# A nanobody on the helices of Pcc1

The target is the transcription factor Pcc1 from Dimargaritaceae, in a sequence that may be one domain of the protein. The binder is a nanobody, a single antibody domain that meets its target mainly through three loops, CDR1, CDR2 and CDR3. No binding has been measured for any design here: the structures and the rankings alike are computed predictions.

Target, Pcc1: MSDTTTTTSNLPHKLQLAVPFPDAKAATTAAEVLCVDREVSAHQIQTTFATEAHILQVTFAAANLRILRIATNSFFDMLTMVTRTMEAFSLDTTD

Binder, starting design: QVQLVESGGGLVQPGRSLRLSCAASGYSLRYSYLAWYRQAPGKQRELVASIFPNGKALYADSVKGRFTISRDNGKNTVYLQMNSLKPEDTAVYYCNVKFEDYWGQGTQVTVSS

This is the structural model for those sequences.
Amino acid sequence: MSDTTTTTSNLPHKLQLAVPFPDAKAATTAAEVLCVDREVSAHQIQTTFATEAHILQVTFAAANLRILRIATNSFFDMLTMVTRTMEAFSLDTTD
Amino acid sequence: QVQLVESGGGLVQPGRSLRLSCAASGYSLRYSYLAWYRQAPGKQRELVASIFPNGKALYADSVKGRFTISRDNGKNTVYLQMNSLKPEDTAVYYCNVKFEDYWGQGTQVTVSS
């Protein structure tokens, strides 16, 4: 049986995003709360987060465009929620 | 049909503890953004604690070190453990599923000597 196992995942559909935050701590906090234990489907989608100064770098790699679209839409929904939550706590501290 | 039901409120003396629960039905809390808000009489509703899908939590400064939000996905329930309660914590506490804008009815917490 000629079984080629040289590549266990083929994720040719990629998207890179750079998301600015007010400071490095905010970017790091966002990365921490957006990180999920979802790599169970690593053969279909991989998402990586990294911070550089006040910028959150996000990379998606997906098996097909449908999965990429679903992942990016979900990310933007989560990003909106995270940023609103972080802003709500900042406003509370100025009260 | 989504329902959120808070419980665990009551009248307690300062320095005591309470544990609030919010059980969800008709909606899975597994990947949701969850929050506890509180509203004291004559005051604006304020965010107390939030828990993110990955389990990380954020807290208002007024409750840091005293309150802990947690989630049990197996029971589809979010909790607020409230320690070292103060009279200033007196309020109706609401659980909330952010993004979907689902709210519970609230549970009264009264801290009085």

Residues are numbered sequentially along each chain as shown, not by an antibody scheme.

## The starting pose

The modelled nanobody sits on a largely nonpolar helical surface of the target, built from Val33, Met78, Met81, Val82, Ala88 and Phe89, with Thr29 and Thr85 among them. A loop residue, Cys35, lies at one side.

CDR2 supplies most of the contacts. Phe52 packs against target Val33, Val82 and Thr85, Leu58 against Thr29 and Phe89, and Lys56 against Val33. The side chain of Asn54 hydrogen-bonds to the target backbone at Glu32, Val33 and Cys35, and also packs on Val33. In CDR1, Tyr33 rests on Met78 and Met81 and hydrogen-bonds to the backbone of Met78. CDR3 adds Phe99 on Met81, and the framework adds Leu47 on Ala88 and Phe89 and Ala60 on Phe89. This design is the first running best.

## The CDR2 face

The first candidate carries valine in place of Tyr59, a CDR2 residue that only grazes target Phe89. The replacement is predicted to be tolerated, ranking level with the running best, which stays unchanged. Valine makes the same marginal contact, and Asn54 loses one hydrogen bond, to Val33. Tyr59 probably contributes little here, so shrinking it costs little.

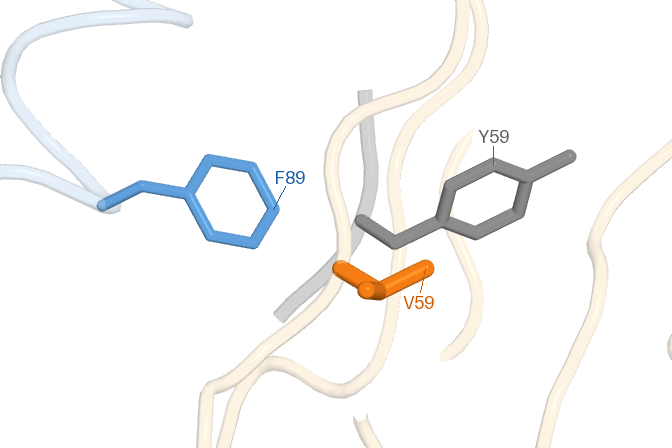
Close-up of valine in place of Tyr59, with the old side chain gray, the new one orange and target Phe89 blue. Throughout, dashed lines are the polar contacts of just the one model drawn; a bond that most other predictions lack is treated as absent in the text.

Next comes serine in place of Phe52, the aromatic residue lying against target Val33, Val82 and Thr85. This candidate is predicted to be damaging, and the running best stands. The model does not place the serine reliably, so its contacts cannot be read. A small polar side chain probably cannot replace the nonpolar surface of phenylalanine.

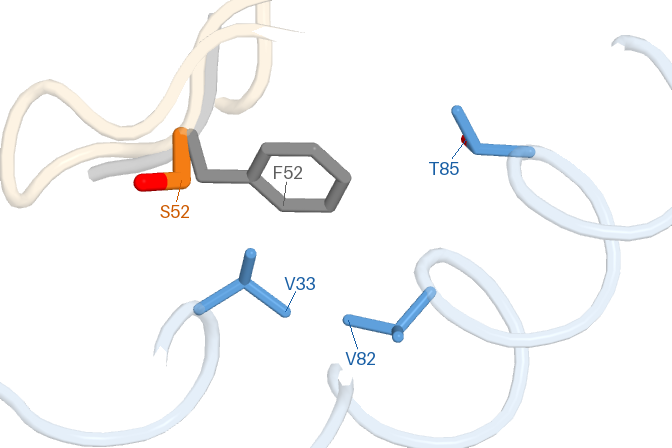
Close-up of serine in place of Phe52, the variant laid onto the earlier design's pose, with target Val33, Val82 and Thr85.

Another candidate has asparagine in place of Leu58, which packs on target Thr29 and Phe89. It ranks worse in the predictions and is not carried forward. Asparagine's position is too uncertain to interpret, but a polar amide is likely a poor substitute for a greasy side chain beside Phe89.

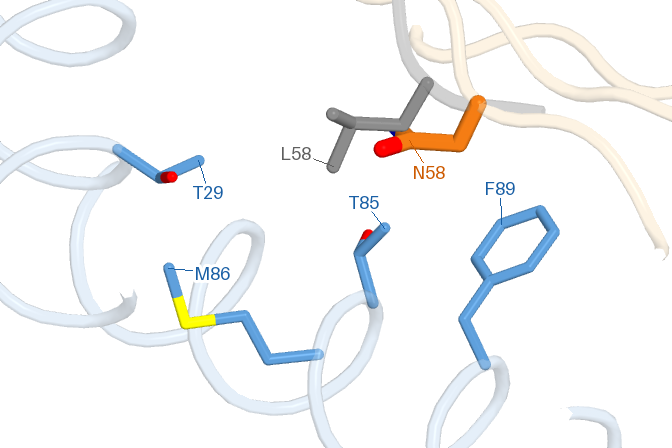
Close-up of asparagine in place of Leu58, with target Thr29, Thr85, Met86 and Phe89.

## CDR3 and more of CDR2

In CDR3, leucine replaces Phe99, whose ring packs on target Met81. The predicted ranking is worse, and the running best is kept. No dependable position emerges for the leucine. It is still hydrophobic, so greasiness alone does not seem to be enough; the lost aromatic ring may matter.

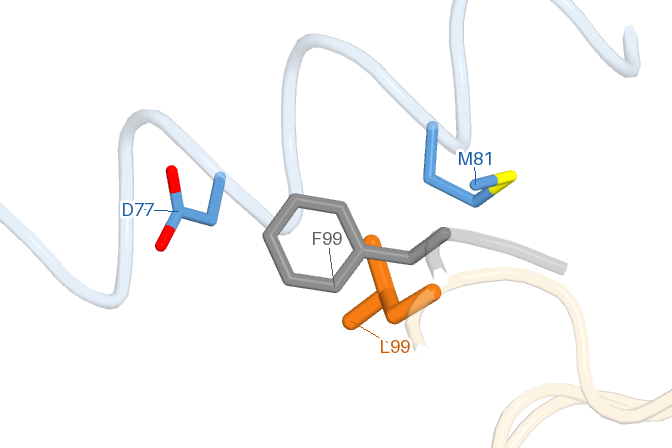
Close-up of leucine in place of Phe99, with target Asp77 and Met81.

Arginine in place of Lys56 keeps the positive charge at a CDR2 position that packs on target Val33. The candidate is predicted to be tolerated, with no real change in rank, so lysine remains. Arginine still covers Val33 and also reaches Glu32, while Asn54 loses its hydrogen bond to Cys35. The like-for-like charge probably explains why so little changes.

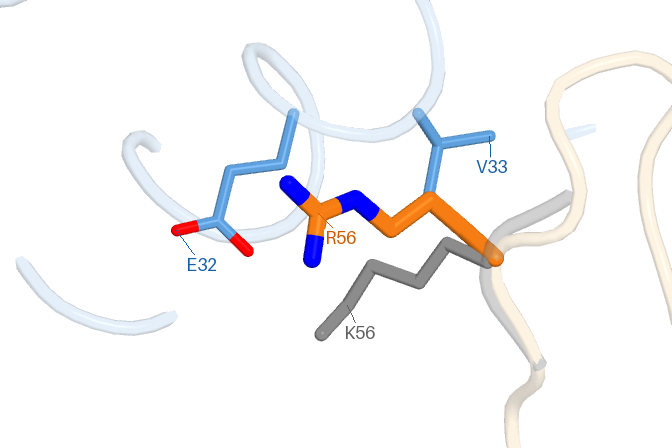
Close-up of arginine in place of Lys56, with target Glu32 and Val33.

Ser50, also in CDR2, makes only slight contact with target Thr85 and Phe89. The replacement is glutamine, which is longer but still polar. It is predicted to be damaging, and serine stays. The model gives no clear view of where glutamine goes; its extra bulk is perhaps hard to fit in this spot.

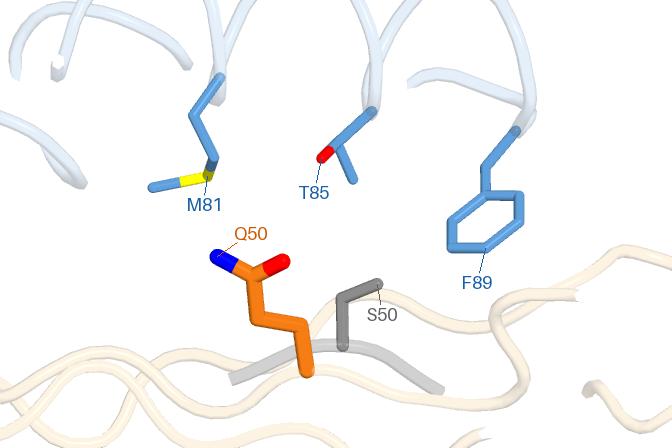
Close-up of glutamine in place of Ser50, with target Met81, Thr85 and Phe89.

## Position 33 in CDR1

Tyr33 packs on target Met78 and Met81, and its side chain hydrogen-bonds to the backbone of Met78. With lysine in its place, the candidate ranks worse in the predictions and is set aside. The lysine is not placed with confidence. A positive charge is likely unwelcome against two methionines, where the aromatic ring had offered nonpolar surface.

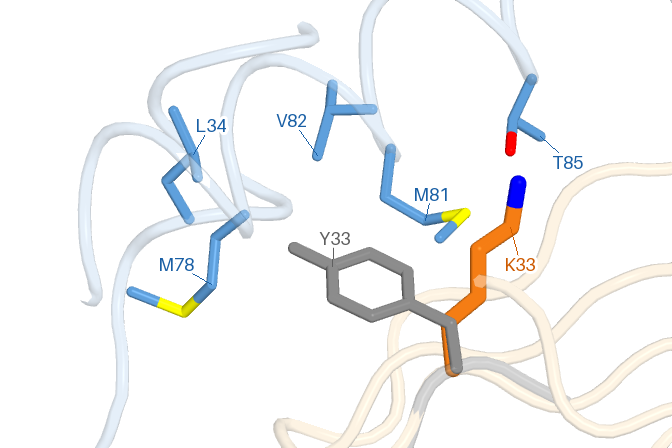
Close-up of lysine in place of Tyr33, the variant laid onto the earlier design's pose, with target Leu34, Met78, Met81, Val82 and Thr85.

Phenylalanine in place of Tyr33 is a much smaller change: the ring stays, and the hydroxyl goes, along with the hydrogen bond to Met78. This replacement is predicted to be advantageous. It ranks better and becomes the running best, so every later candidate carries Phe33. The ring now packs on Met78, Met81 and Val82, and binder Pro53 gains a contact with Met78. In such a nonpolar setting, the added hydrophobic contact probably outweighs the lost hydrogen bond.

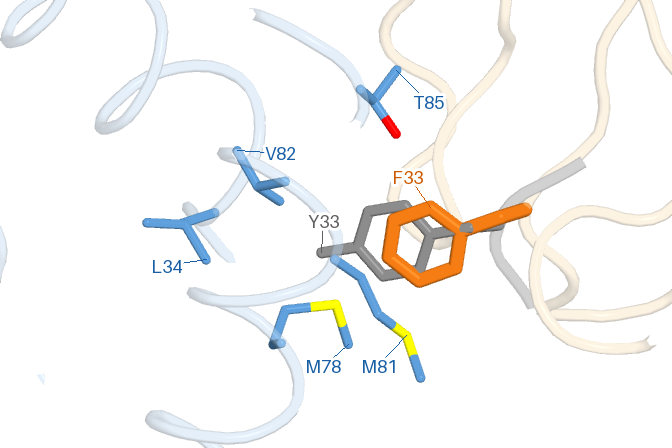
Close-up of phenylalanine in place of Tyr33, with target Leu34, Met78, Met81, Val82 and Thr85.

## The loop contact and the edge of CDR1

Asn54 still hydrogen-bonds through its side chain to the target backbone at Glu32, Val33 and Cys35, and packs on Val33. One candidate has leucine there instead. It is predicted to be strongly damaging, falling far below the running best, which holds. Leucine has no settled position in the model. It is similar in size to asparagine but cannot hydrogen-bond through its side chain, and that loss is the likely cause.

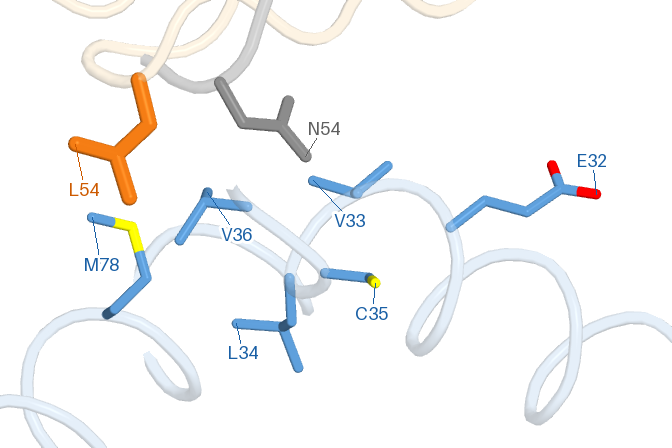
Close-up of leucine in place of Asn54, with target Glu32, Val33, Leu34, Cys35, Val36 and Met78.

Ser28, in CDR1, has no lasting contact with the target. Threonine in its place is predicted to be tolerated, with the ranking essentially flat, and serine is retained. Threonine touches nothing steadily either, so a neutral result is unsurprising.

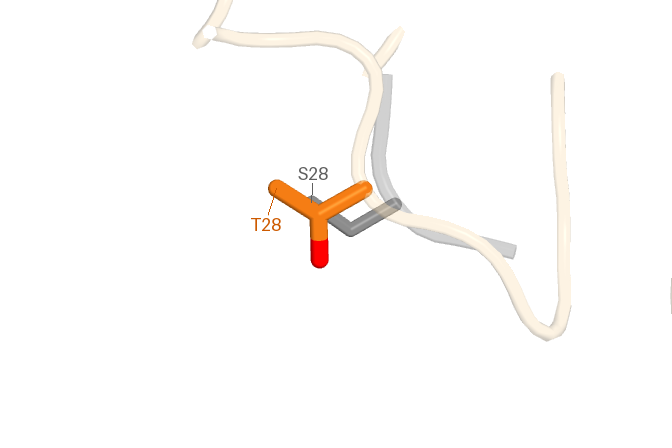
Close-up of threonine in place of Ser28, where no target residue is close enough to be drawn.

## CDR3 and CDR2 with Phe33 in place

Leucine in place of Phe99 returns, now alongside Phe33. In this running best, Phe99 packs on target Met81 and Arg84. The candidate again ranks worse in the predictions and is dropped. Leucine holds no steady contact, and two others disappear: Phe33 with Val82, and Ser50 with Phe89. With the same result on both backgrounds, the aromatic ring looks like the feature that leucine fails to replace.

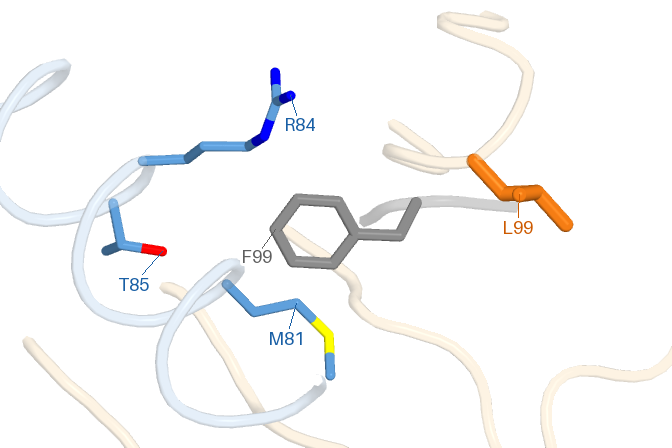
Close-up of leucine in place of Phe99 in the design carrying Phe33, with target Met81, Arg84 and Thr85.

Leu58 now packs on target Thr29, Val33 and Phe89. Phenylalanine in its place keeps the position hydrophobic but makes it bulkier and aromatic. The prediction is a steep drop in rank, and leucine stays. The new ring cannot be located with confidence. Since asparagine also ranks worse here, the site seems to need a side chain that is both nonpolar and of modest size.

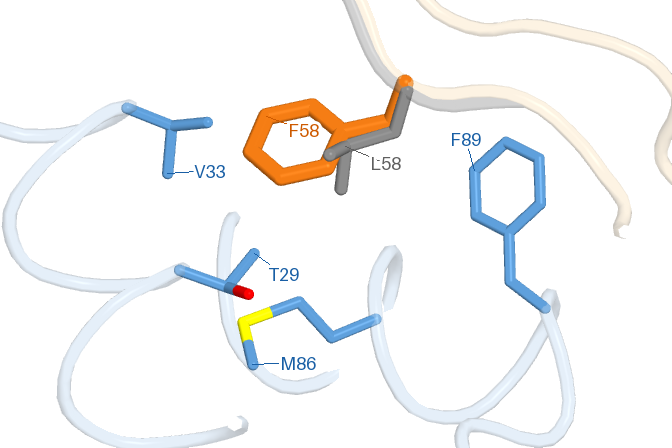
Close-up of phenylalanine in place of Leu58, the variant laid onto the earlier design's pose, with target Thr29, Val33, Met86 and Phe89.

At position 54, phenylalanine now replaces the asparagine that bonds to the backbone of Glu32, Val33 and Cys35. The candidate is predicted to be damaging, and the running best is unchanged. The ring packs on target Val36 instead, and all three hydrogen bonds vanish. Elsewhere, Leu58 loses Thr29 and Lys98 loses Thr85, though binder Lys64 no longer sits near the like-charged target Lys25. The new contact probably does not repay the lost hydrogen bonds.

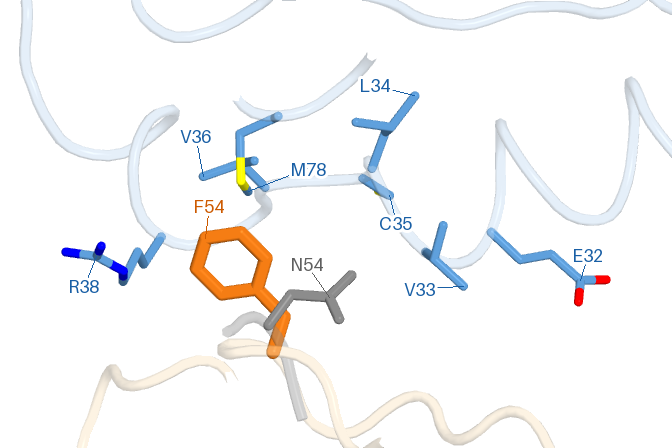
Close-up of phenylalanine in place of Asn54, with target Glu32, Val33, Leu34, Cys35, Val36, Arg38 and Met78.

## Position 50 beside Phe89

Ser50 packs on target Phe89 in the running best. The replacement is alanine, which is slightly smaller and lacks the hydroxyl. It is predicted to be advantageous and becomes the new running best, so Ala50 joins Phe33 in every later candidate. The contacts do not plainly explain the gain. Alanine only grazes Thr85; Leu47 gains Thr85 and Phe52 gains Met81, but Phe33 loses Val82, Phe52 loses Thr85 and Leu58 loses Phe89. Binder Glu46 also comes close to target Asp92, which has the same charge. One cautious reading is that a small nonpolar residue suits this greasy patch.

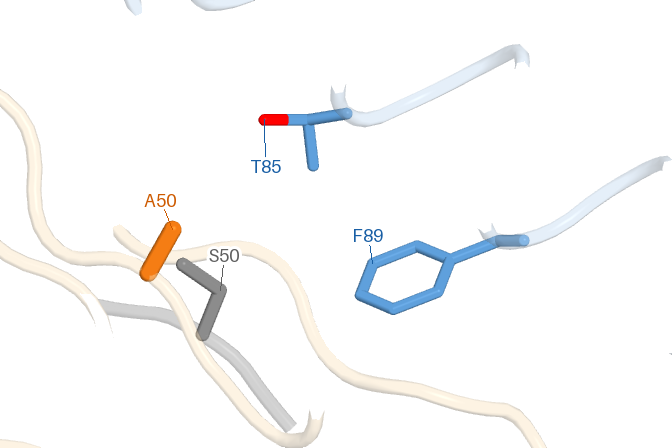
Close-up of alanine in place of Ser50, with target Thr85 and Phe89.

## CDR3 and CDR2 with Ala50 in place

Lys98, in CDR3, packs on target Met81. Asparagine in its place ranks worse in the predictions, and lysine is kept. Asparagine makes no steady contact, probably because it is shorter and offers less nonpolar surface to the methionine. Other contacts rearrange: Phe52 gains Met78 and Thr85, while Phe33 loses Met78 and Asn54 loses both its hydrogen bond to Glu32 and its packing on Val33.

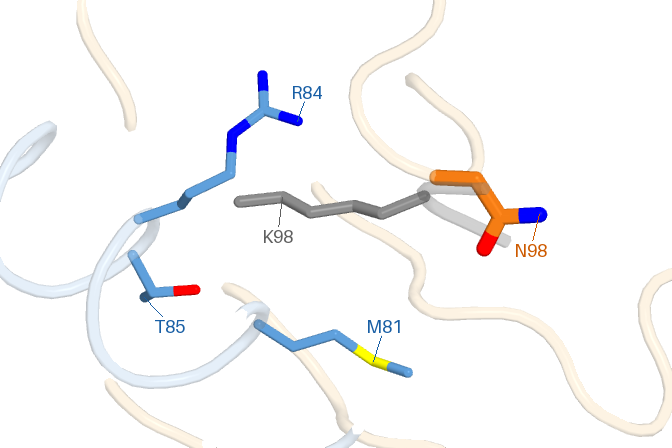
Close-up of asparagine in place of Lys98, with target Met81, Arg84 and Thr85.

Position 54 comes up again, this time with arginine in place of the asparagine that holds Glu32, Val33 and Cys35. The candidate is predicted to be strongly damaging and goes no further. Arginine packs on target Val36, the hydrogen bonds are gone, and the whole pose shifts; Phe99 gains Thr85 as Phe33 loses Met78. Arginine is polar and can hydrogen-bond, so polarity alone does not seem to suffice. Its greater size may prevent it from taking asparagine's place.

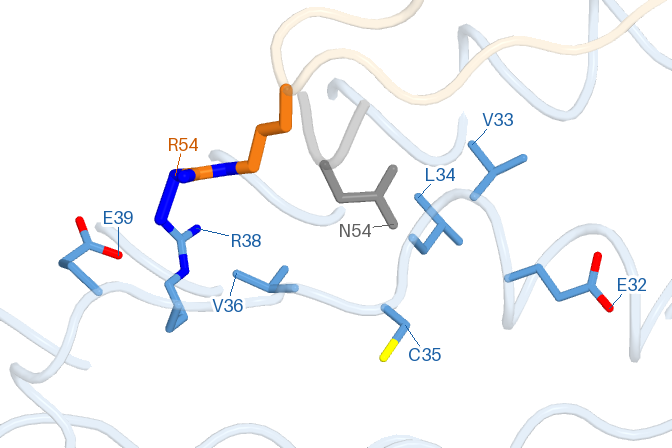
Close-up of arginine in place of Asn54, with target Glu32, Val33, Leu34, Cys35, Val36, Arg38 and Glu39.

Tyr59 still just grazes target Phe89. Here arginine replaces it, and the candidate ranks worse in the predictions, leaving tyrosine in place. Arginine makes the same slight contact, so the modelled interface offers no explanation for the decline.

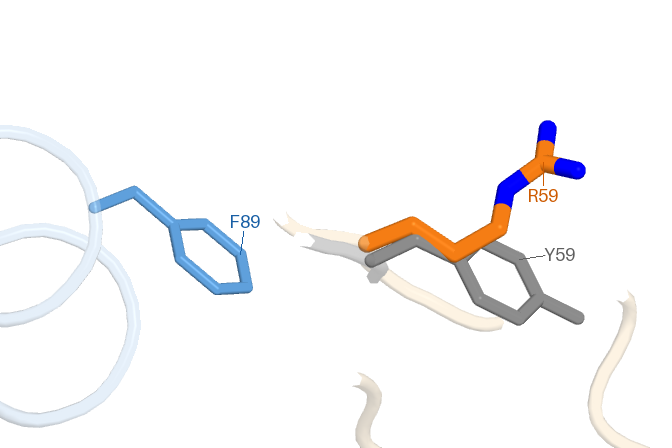
Close-up of arginine in place of Tyr59, with target Phe89.

Isoleucine in place of Asn54 puts a branched, nonpolar side chain where the three backbone hydrogen bonds are made. The predicted ranking falls far below the running best, and asparagine remains. Isoleucine does pack on target Val33 and Cys35, but it makes none of the hydrogen bonds. Good packing in the same place therefore seems unable to compensate for them.

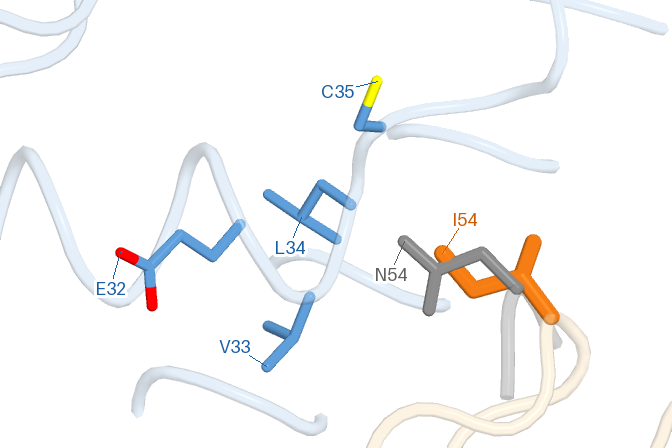
Close-up of isoleucine in place of Asn54, with target Glu32, Val33, Leu34 and Cys35.

Pro53 packs on target Met78. With serine in its place, the candidate is predicted to be damaging, and proline stays. Serine just brushes Met78, likely because it is smaller and more polar. Phe52 gains Met78 and Thr85, but Phe33 loses Met78, and Asn54 loses its hydrogen bond to Glu32 and its packing on Val33.

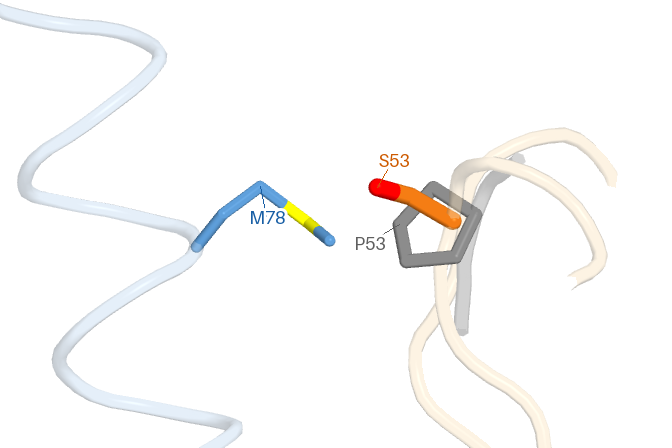
Close-up of serine in place of Pro53, the old binder laid onto the new pose, with target Met78.

## The best design

The overall best is the starting nanobody with two replacements, phenylalanine in place of Tyr33 and alanine in place of Ser50. It is predicted to rank far better than the start, though the model is only moderately confident in its interface.

Best design: QVQLVESGGGLVQPGRSLRLSCAASGYSLRYSFLAWYRQAPGKQRELVAAIFPNGKALYADSVKGRFTISRDNGKNTVYLQMNSLKPEDTAVYYCNVKFEDYWGQGTQVTVSS

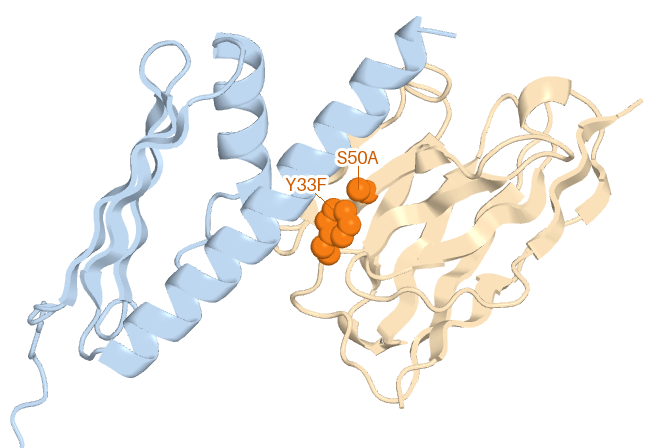
The whole complex, target pale blue and binder pale orange, with the side chains that differ from the start shown as orange spheres.

## What this target wants from a binder

The predictions favor a nonpolar surface over the target's helices, anchored by one well-placed polar residue. Asn54 is that anchor. Leucine, phenylalanine, arginine and isoleucine all rank worse there, whether or not they find new packing, so the asparagine and its hydrogen bonds to the backbone of Glu32, Val33 and Cys35 are best left alone.

Around Met78 and Met81, the predictions favor aromatic rings at positions 33 and 99. At 33, phenylalanine outranks tyrosine and lysine ranks worse; at 99, leucine falls short on two backgrounds. Phe52 also appears to matter, though only serine tests it. Pro53 and Lys98 are each favored over a smaller or shorter polar residue.

Near Phe89, size counts as well as greasiness. Leucine at position 58 is favored over both polar asparagine and bulky phenylalanine. At position 50, alanine is favored over serine, and glutamine ranks below serine, which points to a small side chain, although the contacts explain this only weakly.

Some positions are more forgiving. Arginine can stand in for Lys56, and threonine for Ser28, with little predicted effect. Position 59 accepts valine but not arginine, though the two were tried on different backgrounds. Leu47 and Ala60 touch the target but are never varied, so their importance remains open, as does that of Glu46, whose charge lies close to target Asp92.